Client: My target is a Clr5 domain-containing protein from Xylariales fungi, possibly just one domain of it, and my binder is a nanobody.

Target sequence: MGKKSKKKDRKEGKGNEGQPSQSAKASPAIVRDWEEYFRVGDMQDWQRLMDDLGFDERFNSKTQCRKALKKVWVNIHDFLAAVKVGERPYRFRSEFELAEYTRSTHKIYPRKRLKKGSPLCSLLANILS

Starting nanobody: EVQLVESGGGLVQPGGSLRLSCAASGRPVSSLRMGWFRQAPGQEREFVALIRPRGGFTDYSDSAKGRFTISRDNAKNTVYLQMNSLKPEDTGVYFCAARGRQESTKDYWGQGTQVTVSS

Predicted starting complex, target first:
């Protein structure tokens, strides 16, 4: 069989193993899945996120997007799973419902992995605030 | 309102190709999130491909990746599904769909077009 895949990014070779630091371990799958989904985070990526969340309007700035996200309650795991299969993501009716669901299912996004300016800063704040 | 009409289905041998068309009316396809779904007898409807409004980002199911391509022609207000390397497992009724407005839970669906892959 052949092919893996891997080989084309042989820059690290296999021997990189690096210095094993616990903080240098591979990111959780949900973090990698989100980063793959959101890509570089330019305005087109923001508009794609808003479209996937069910907004029908065009957004002209990231600030406009962030304001609209203030009343959006979605679980990040379920959002990404729905988008992958072309389904409409479920939006909870309230911050409380989302928090209860997230706790009972353990479908958590680690807040320490948030990047500054990310839409996750808005979406995860809805769970805690 | 959006109306969707599929065409281009038919009988084809394994390894063959078909191009499905979805002609839309009511709204420009460039403003719609549109997709293709399929349903085999006795099975649940399953996602095949989608194309998003404006920037046109696409996604595919695992079974479609590498073989199928969704595209649109804004002048003809039509979305296409090019299907290559067809397999018997691709047999089913193919539906075009468009997402409704944010405040509505309704999506718009076409009547479907039959694709049969058989040897």
């Amino acid at each position: 069989m052949g092919k893996k895949s891997k080989k084309k990014d042989r820059k690290e070779g296999k021997g990189n193993e690096g210095q094993p630091s616990q903080s240098a371990k591979a990111s959780p799958a949900i973090v990698r899945d989100w980063e793959e989904y959101f890509r570089v985070g330019d305005m087109q990526d923001w508009q794609r996120l808003m479209d996937d969340l069910g907004f029908d309007e065009r957004f002209n700035s990231k600030t406009q997007c962030r304001k609209a996200l203030k009343k959006v309650w979605v679980n990040i795991h379920d959002f990404l799973a729905a988008v992958k299969v072309g389904e409409r993501p479920y939006r909870f009716r309230s911050e409380f419902e989302l928090a209860e669901y997230t706790r009972s299912t353990h479908k958590i996004y680690p807040r320490k992995r948030l990047k500054k300016g990310s839409p996750l800063c808005s979406l995860l704040a809805n769970i805690l605030s | 309102e959006v109306q969707l009409v599929e065409s281009g289905g038919g009988l084809v041998q394994p390894g063959g190709s078909l191009r499905l068309s979805c002609a839309a009316s009511g709204r420009p396809v460039s403003s719609l999130r549109m997709g293709w779904f399929r349903q085999a007898p006795g099975q649940e409807r399953e996602f095949v491909a989608l194309i998003r409004p404006r920037g046109g980002f696409t996604d595919y199911s695992d079974s479609a990746k590498g073989r199928f391509t969704i595209s649109r022609d804004n002048a003809k207000n039509t979305v296409y599904l090019q299907m290559n390397s067809l397999k018997p497992e691709d047999t089913g009724v193919y539906f075009c769909a468009a997402r409704g407005r944010q405040e509505s839970t309704k999506d718009y669906w076409g009547q479907g077009t039959q694709v049969t892959v058989s040897s």

What is the site like?

Consultant: It includes a target helix bearing Gln44, Arg48, Asp51 and Asp52, the loop after it, and a stretch from Val83 to Arg91. Numbering is sequential along each chain, with no antibody scheme. All structures and outcomes here are computed predictions, untested by experiment.

Client: Round one is Arg52Thr + Arg99Asp. Binder Arg52 rests against target Arg48 and forms a salt bridge with Asp52; binder Arg99 hydrogen-bonds to that aspartate's backbone and lies against target Arg88.

Consultant: The pair is computed to be unfavorable, and no reliable pose emerges. Losing positive charge beside an acidic patch may be why, but neither replacement can be singled out.

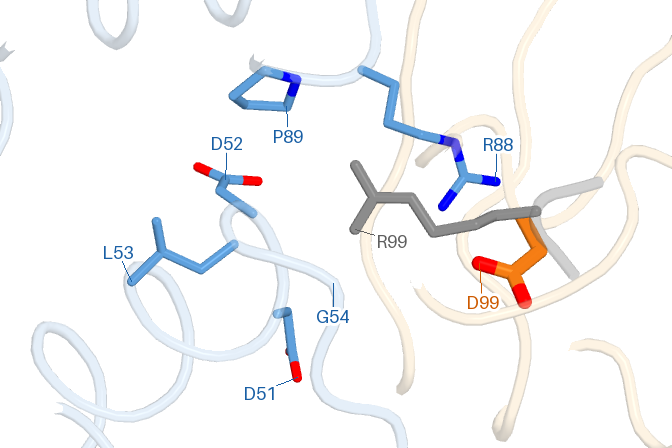
Arg99Asp laid onto the earlier pose near target Asp51, Asp52 and Arg88, with the old side chain gray, the new one orange and target residues blue. In every panel, a dashed line is a polar contact in that particular model; the description keeps to bonds found in a majority of the models.

Client: What about Pro53Tyr + Arg54Trp in CDR2? The proline touches target Asp51, and the arginine pairs with its charge.

Consultant: This variant is expected to be a weaker binder, and its placement is uncertain. The bulky rings may fit poorly on this polar surface, and tryptophan cannot keep the salt bridge.

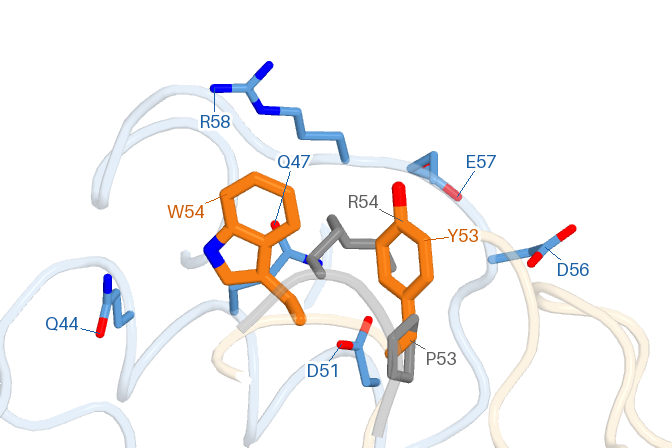
Pro53Tyr + Arg54Trp laid onto the earlier pose near target Gln47, Asp51 and Asp56.

Client: Next is Lys106Tyr in CDR3, where the lysine only grazes target Arg88.

Consultant: It is predicted to boost binding and becomes the baseline. The tyrosine just brushes target Gly86, but binder Arg33 gains a salt bridge to target Asp51. Target Arg88 loses both its like-charged neighbor, binder Arg99, and its bridge to binder Asp107. The benefit may therefore be indirect.

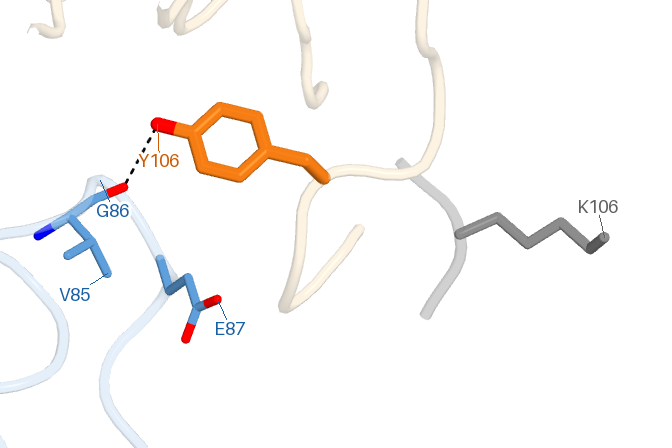
Lys106Tyr near target Val85, Gly86 and Glu87, with the old binder laid onto the new pose.

Client: And Phe57Gln? This CDR2 ring lies against target Gln44 and Arg48.

Consultant: The design is predicted to bind far more tightly, so it is the new baseline. Glutamine stays against target Arg48 and hydrogen-bonds to it and to the Gln44 backbone. An amide apparently suits these polar partners better than a ring that can only pack.

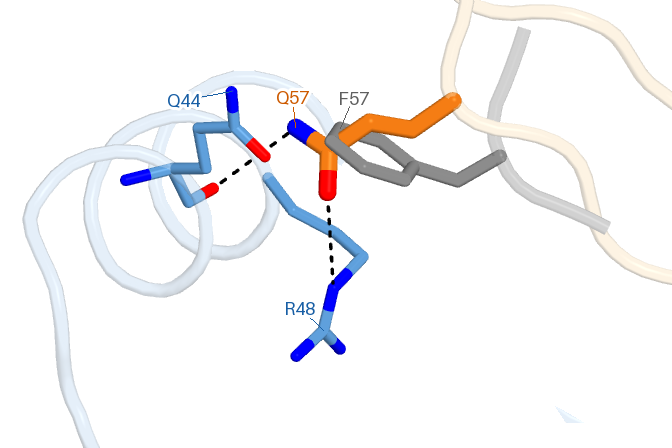
Phe57Gln beside target Gln44 and Arg48.

Client: Then comes Gln57Phe + Gln102Ser. Binder Gln57 makes those hydrogen bonds, while Gln102 in CDR3 has no lasting target contact.

Consultant: Together they are predicted to diminish binding. The ring packs on target Gln44 and Arg48 without hydrogen bonds, and the serine skims Arg88. Given the previous round, losing the amide at 57 is the likelier cause.

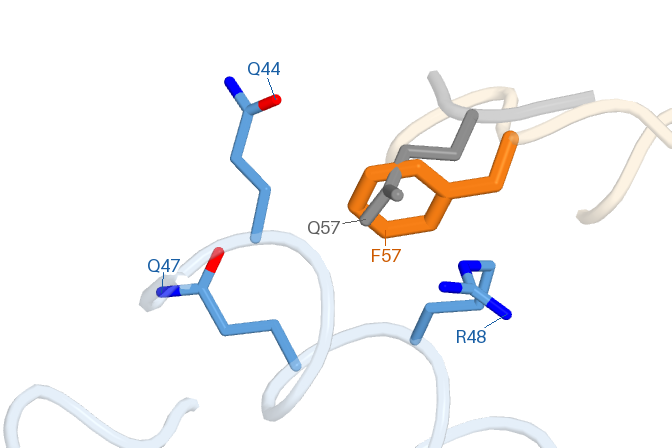
Gln57Phe beside target Gln44, Gln47 and Arg48.

Client: How does Arg52His fare? In the baseline, this CDR2 arginine lies against target Arg48 and bridges to Asp51 and Asp52.

Consultant: It is computed to be strongly unfavorable. Histidine touches both aspartates and hydrogen-bonds to target Asp52, but the pose shifts and, despite new contacts elsewhere, binder Arg33 loses its salt bridges too. A shorter, mostly neutral side chain seems unable to anchor this patch.

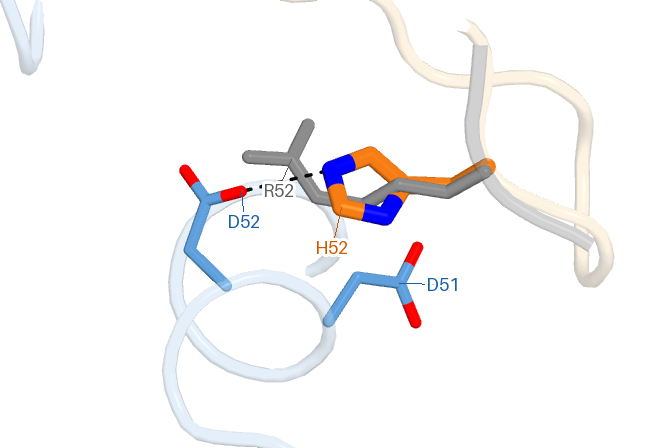
Arg52His near target Asp51 and Asp52, with the old binder laid onto the new pose.

Client: What of Arg54Asn? Binder Arg54 now hydrogen-bonds to the backbone of target Asp56 and rests on Arg58.

Consultant: Expect a much weaker binder. Asparagine makes only glancing contact with target Gln47, Asp51 and the loop from Asp56 to Arg58. It probably lacks the reach and charge that this largely acidic area favors.

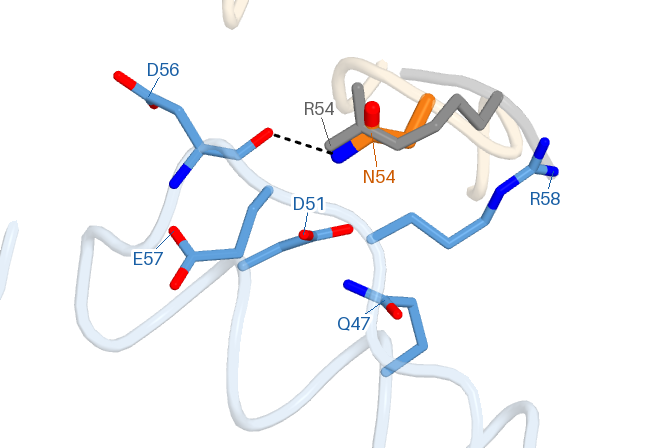
Arg54Asn near target Gln47, Asp51, Asp56, Glu57 and Arg58.

Client: Consider Arg52Lys, again at the binder arginine that bridges target Asp51 and Asp52.

Consultant: The variant is predicted to bind far more weakly, with no dependable pose. Lysine keeps the charge, so charge alone appears insufficient. Arginine's broad guanidinium group can engage neighboring carboxylates in a way that lysine, histidine and threonine probably cannot.

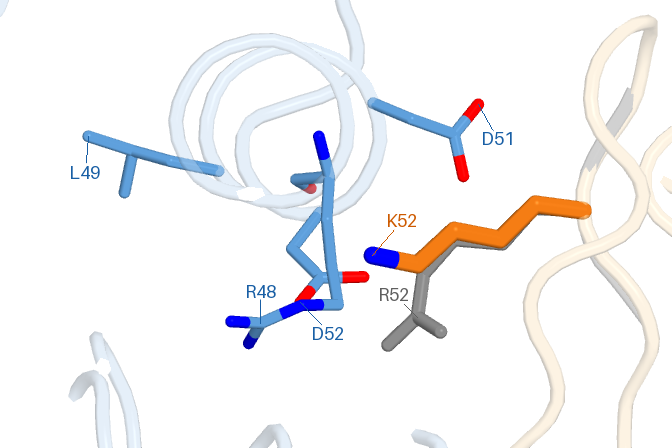
Arg52Lys laid onto the earlier pose near target Arg48, Asp51 and Asp52.

Client: In CDR1 there is Arg33Pro. That arginine also forms salt bridges with target Asp51 and Asp52.

Consultant: This is predicted to diminish binding sharply, and the complex has no trustworthy arrangement. Proline offers the aspartates no charge and may also distort the binder's backbone.

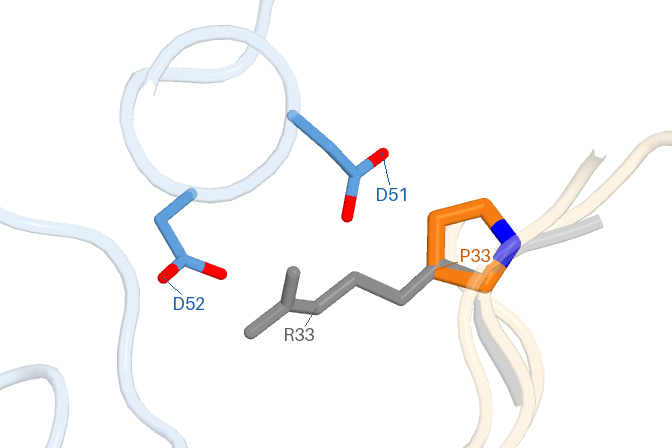
Arg33Pro laid onto the earlier pose near target Asp51 and Asp52.

Client: And Gly55Ser + Arg101Asn, in CDR2 and CDR3? Neither original residue holds a steady target contact.

Consultant: Predicted binding is essentially unchanged, and the baseline stays. The serine remains clear of the target, and the asparagine only brushes target Asp56, so both positions seem peripheral.

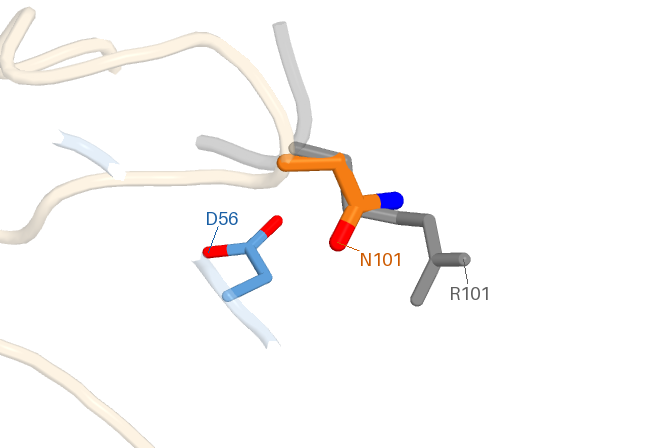
Arg101Asn near target Asp56.

Client: Next is Arg99His + Ser104Gly in CDR3. Arg99 now has a salt bridge to target Asp51 and a hydrogen bond to its backbone; Ser104 grazes target Arg88.

Consultant: The combination is computed to be favorable and becomes the baseline. Histidine packs against target Arg88, while glycine lightly touches Glu87 through Pro89. Binder Leu50 gains contact with target Gly86, and binder Arg33 with Arg88, despite their like charges. CDR3 may settle better against this loop, though the credit cannot be divided.

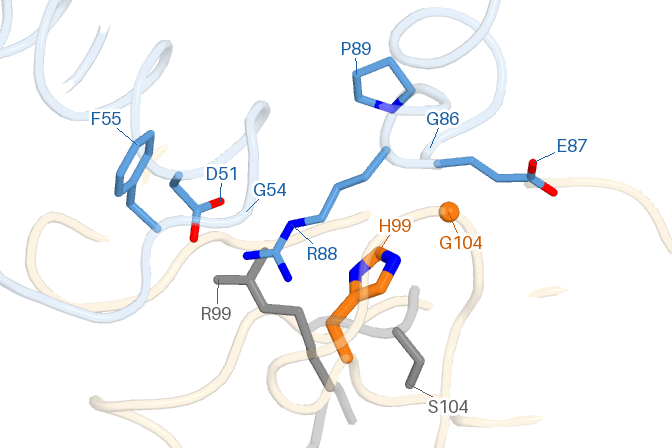
Arg99His + Ser104Gly near target Asp51, Glu87, Arg88 and Pro89.

Client: What happens with Arg33Thr + Arg101Asn? Binder Arg33 bridges both target aspartates and lies against Arg88; binder Arg101 skims target Asp56.

Consultant: The result is expected to be a weaker binder. Both new residues merely graze target Arg88, and binder Arg54 trades its bond to the Asp56 backbone for a bridge to Asp51. Losing Arg33's salt bridges is the likelier cause, since Arg101Asn was part of a neutral pair earlier.

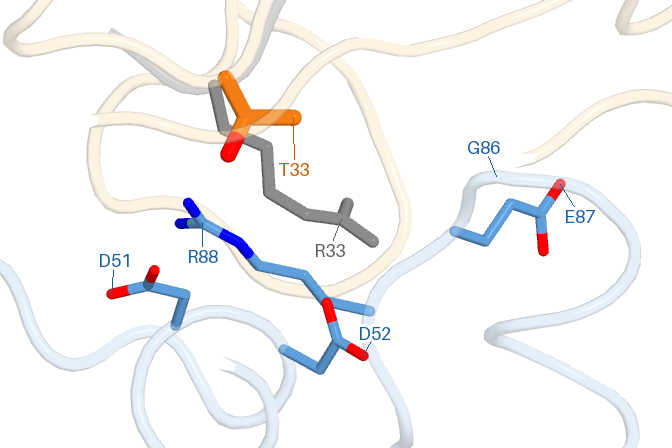
Arg33Thr near target Asp51, Asp52 and Arg88.

Client: Now Gln57Phe + Arg101Asn. Binder Gln57 touches target Gln44 and Arg48 and hydrogen-bonds to the Gln44 backbone; Arg101 has its faint contact with target Asp56.

Consultant: That design is predicted to bind more weakly. The ring keeps the packing without the hydrogen bond, the asparagine brushes target Arg88, and binder Leu50 leaves target Gly86. This again suggests a preference for glutamine at 57.

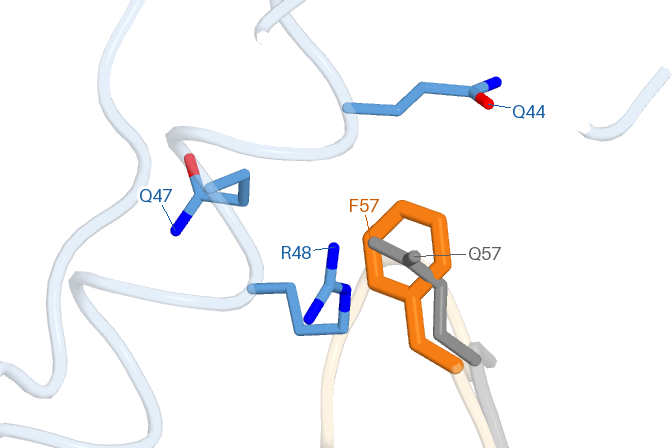
Gln57Phe beside target Gln44, Gln47 and Arg48.

Client: How about Arg33Tyr + Glu103Pro? Arg33 holds the target aspartates, while Glu103 in CDR3 lies against target Arg91 and hydrogen-bonds to its backbone.

Consultant: These are computed to be highly unfavorable. Tyrosine hydrogen-bonds to target Asp52 and both aspartates' backbones, but forms no salt bridge. Proline rests on target Arg88 instead of Arg91, and binder Phe47, Arg52 and Pro53 each lose packing. Either replacement could be responsible.

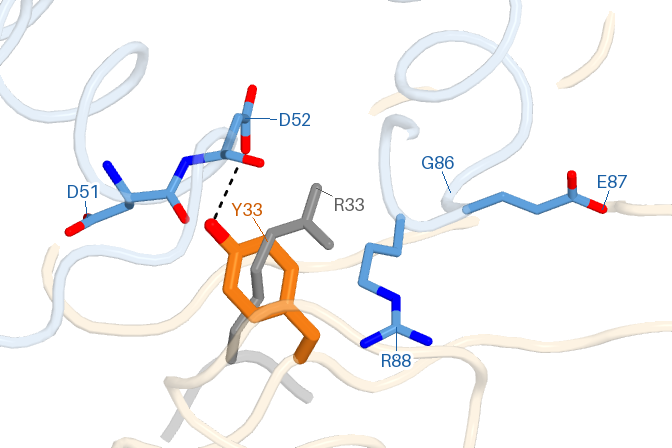
Arg33Tyr near target Asp51, Asp52 and Arg88.

Client: And Gly55Ser + Gln57Phe? Binder Gly55 has no steady partner, and Gln57 bonds to the backbone of target Gln44.

Consultant: They are predicted to diminish binding greatly, leaving no credible pose. Losing the glutamine probably contributes, but the contacts don't explain why the drop is so large.

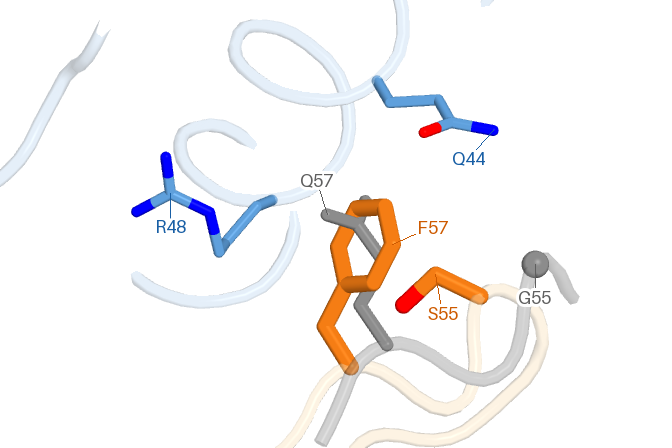
Gly55Ser + Gln57Phe laid onto the earlier pose near target Gln44 and Arg48.

Client: What does Gln102Ser do alone? The binder's glutamine only skims target Arg88.

Consultant: It is computed to be about neutral, so the baseline stands. Serine makes no lasting contact, suggesting that this side chain contributes little.

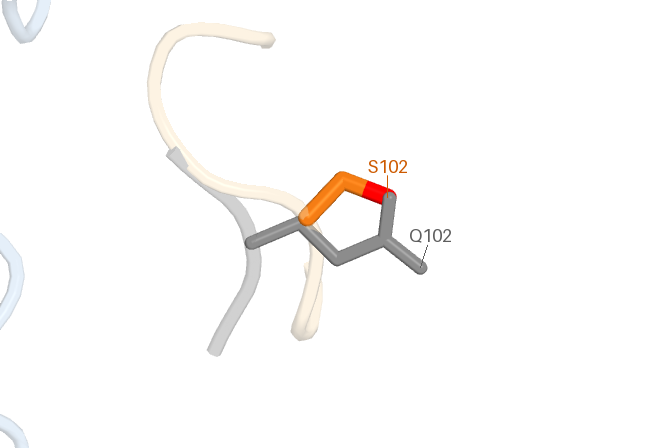
Gln102Ser, with no target residue close enough to be drawn.

Client: Which design comes out best overall?

Consultant: The one carrying Phe57Gln + Arg99His + Ser104Gly + Lys106Tyr. It is expected to be a far stronger binder than the start, with moderate confidence in the modelled interface.

Final nanobody: EVQLVESGGGLVQPGGSLRLSCAASGRPVSSLRMGWFRQAPGQEREFVALIRPRGGQTDYSDSAKGRFTISRDNAKNTVYLQMNSLKPEDTGVYFCAAHGRQEGTYDYWGQGTQVTVSS

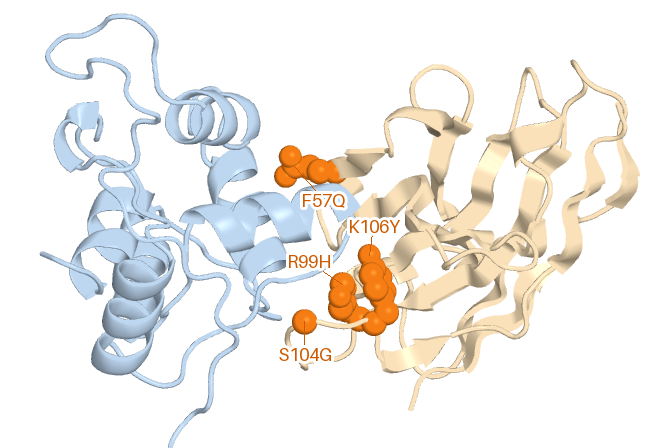
The whole final complex, with the target pale blue, the binder pale orange and side chains that differ from the start as orange spheres.

Client: So what does this target want from a binder?

Consultant: The predictions favor arginines at binder positions 33 and 52, facing target Asp51 and Asp52, and another at 54 reaching the Asp56 backbone. At 57 they favor glutamine, which can hydrogen-bond to the target's helix at Gln44.

Along the target's other stretch, binder Phe47 and Leu50 pack around Gly86, Tyr106 now hydrogen-bonds to the Gly86 backbone, and Glu103 meets Arg91. Histidine at 99, against target Arg88, and glycine at 104 are favored as a pair. Binder positions 101 and 102 appear more tolerant.

The predictions argue against phenylalanine at 57, bulky rings at 53 and 54 together, and giving up the arginines at 33, 52 or 54, even for lysine at 52.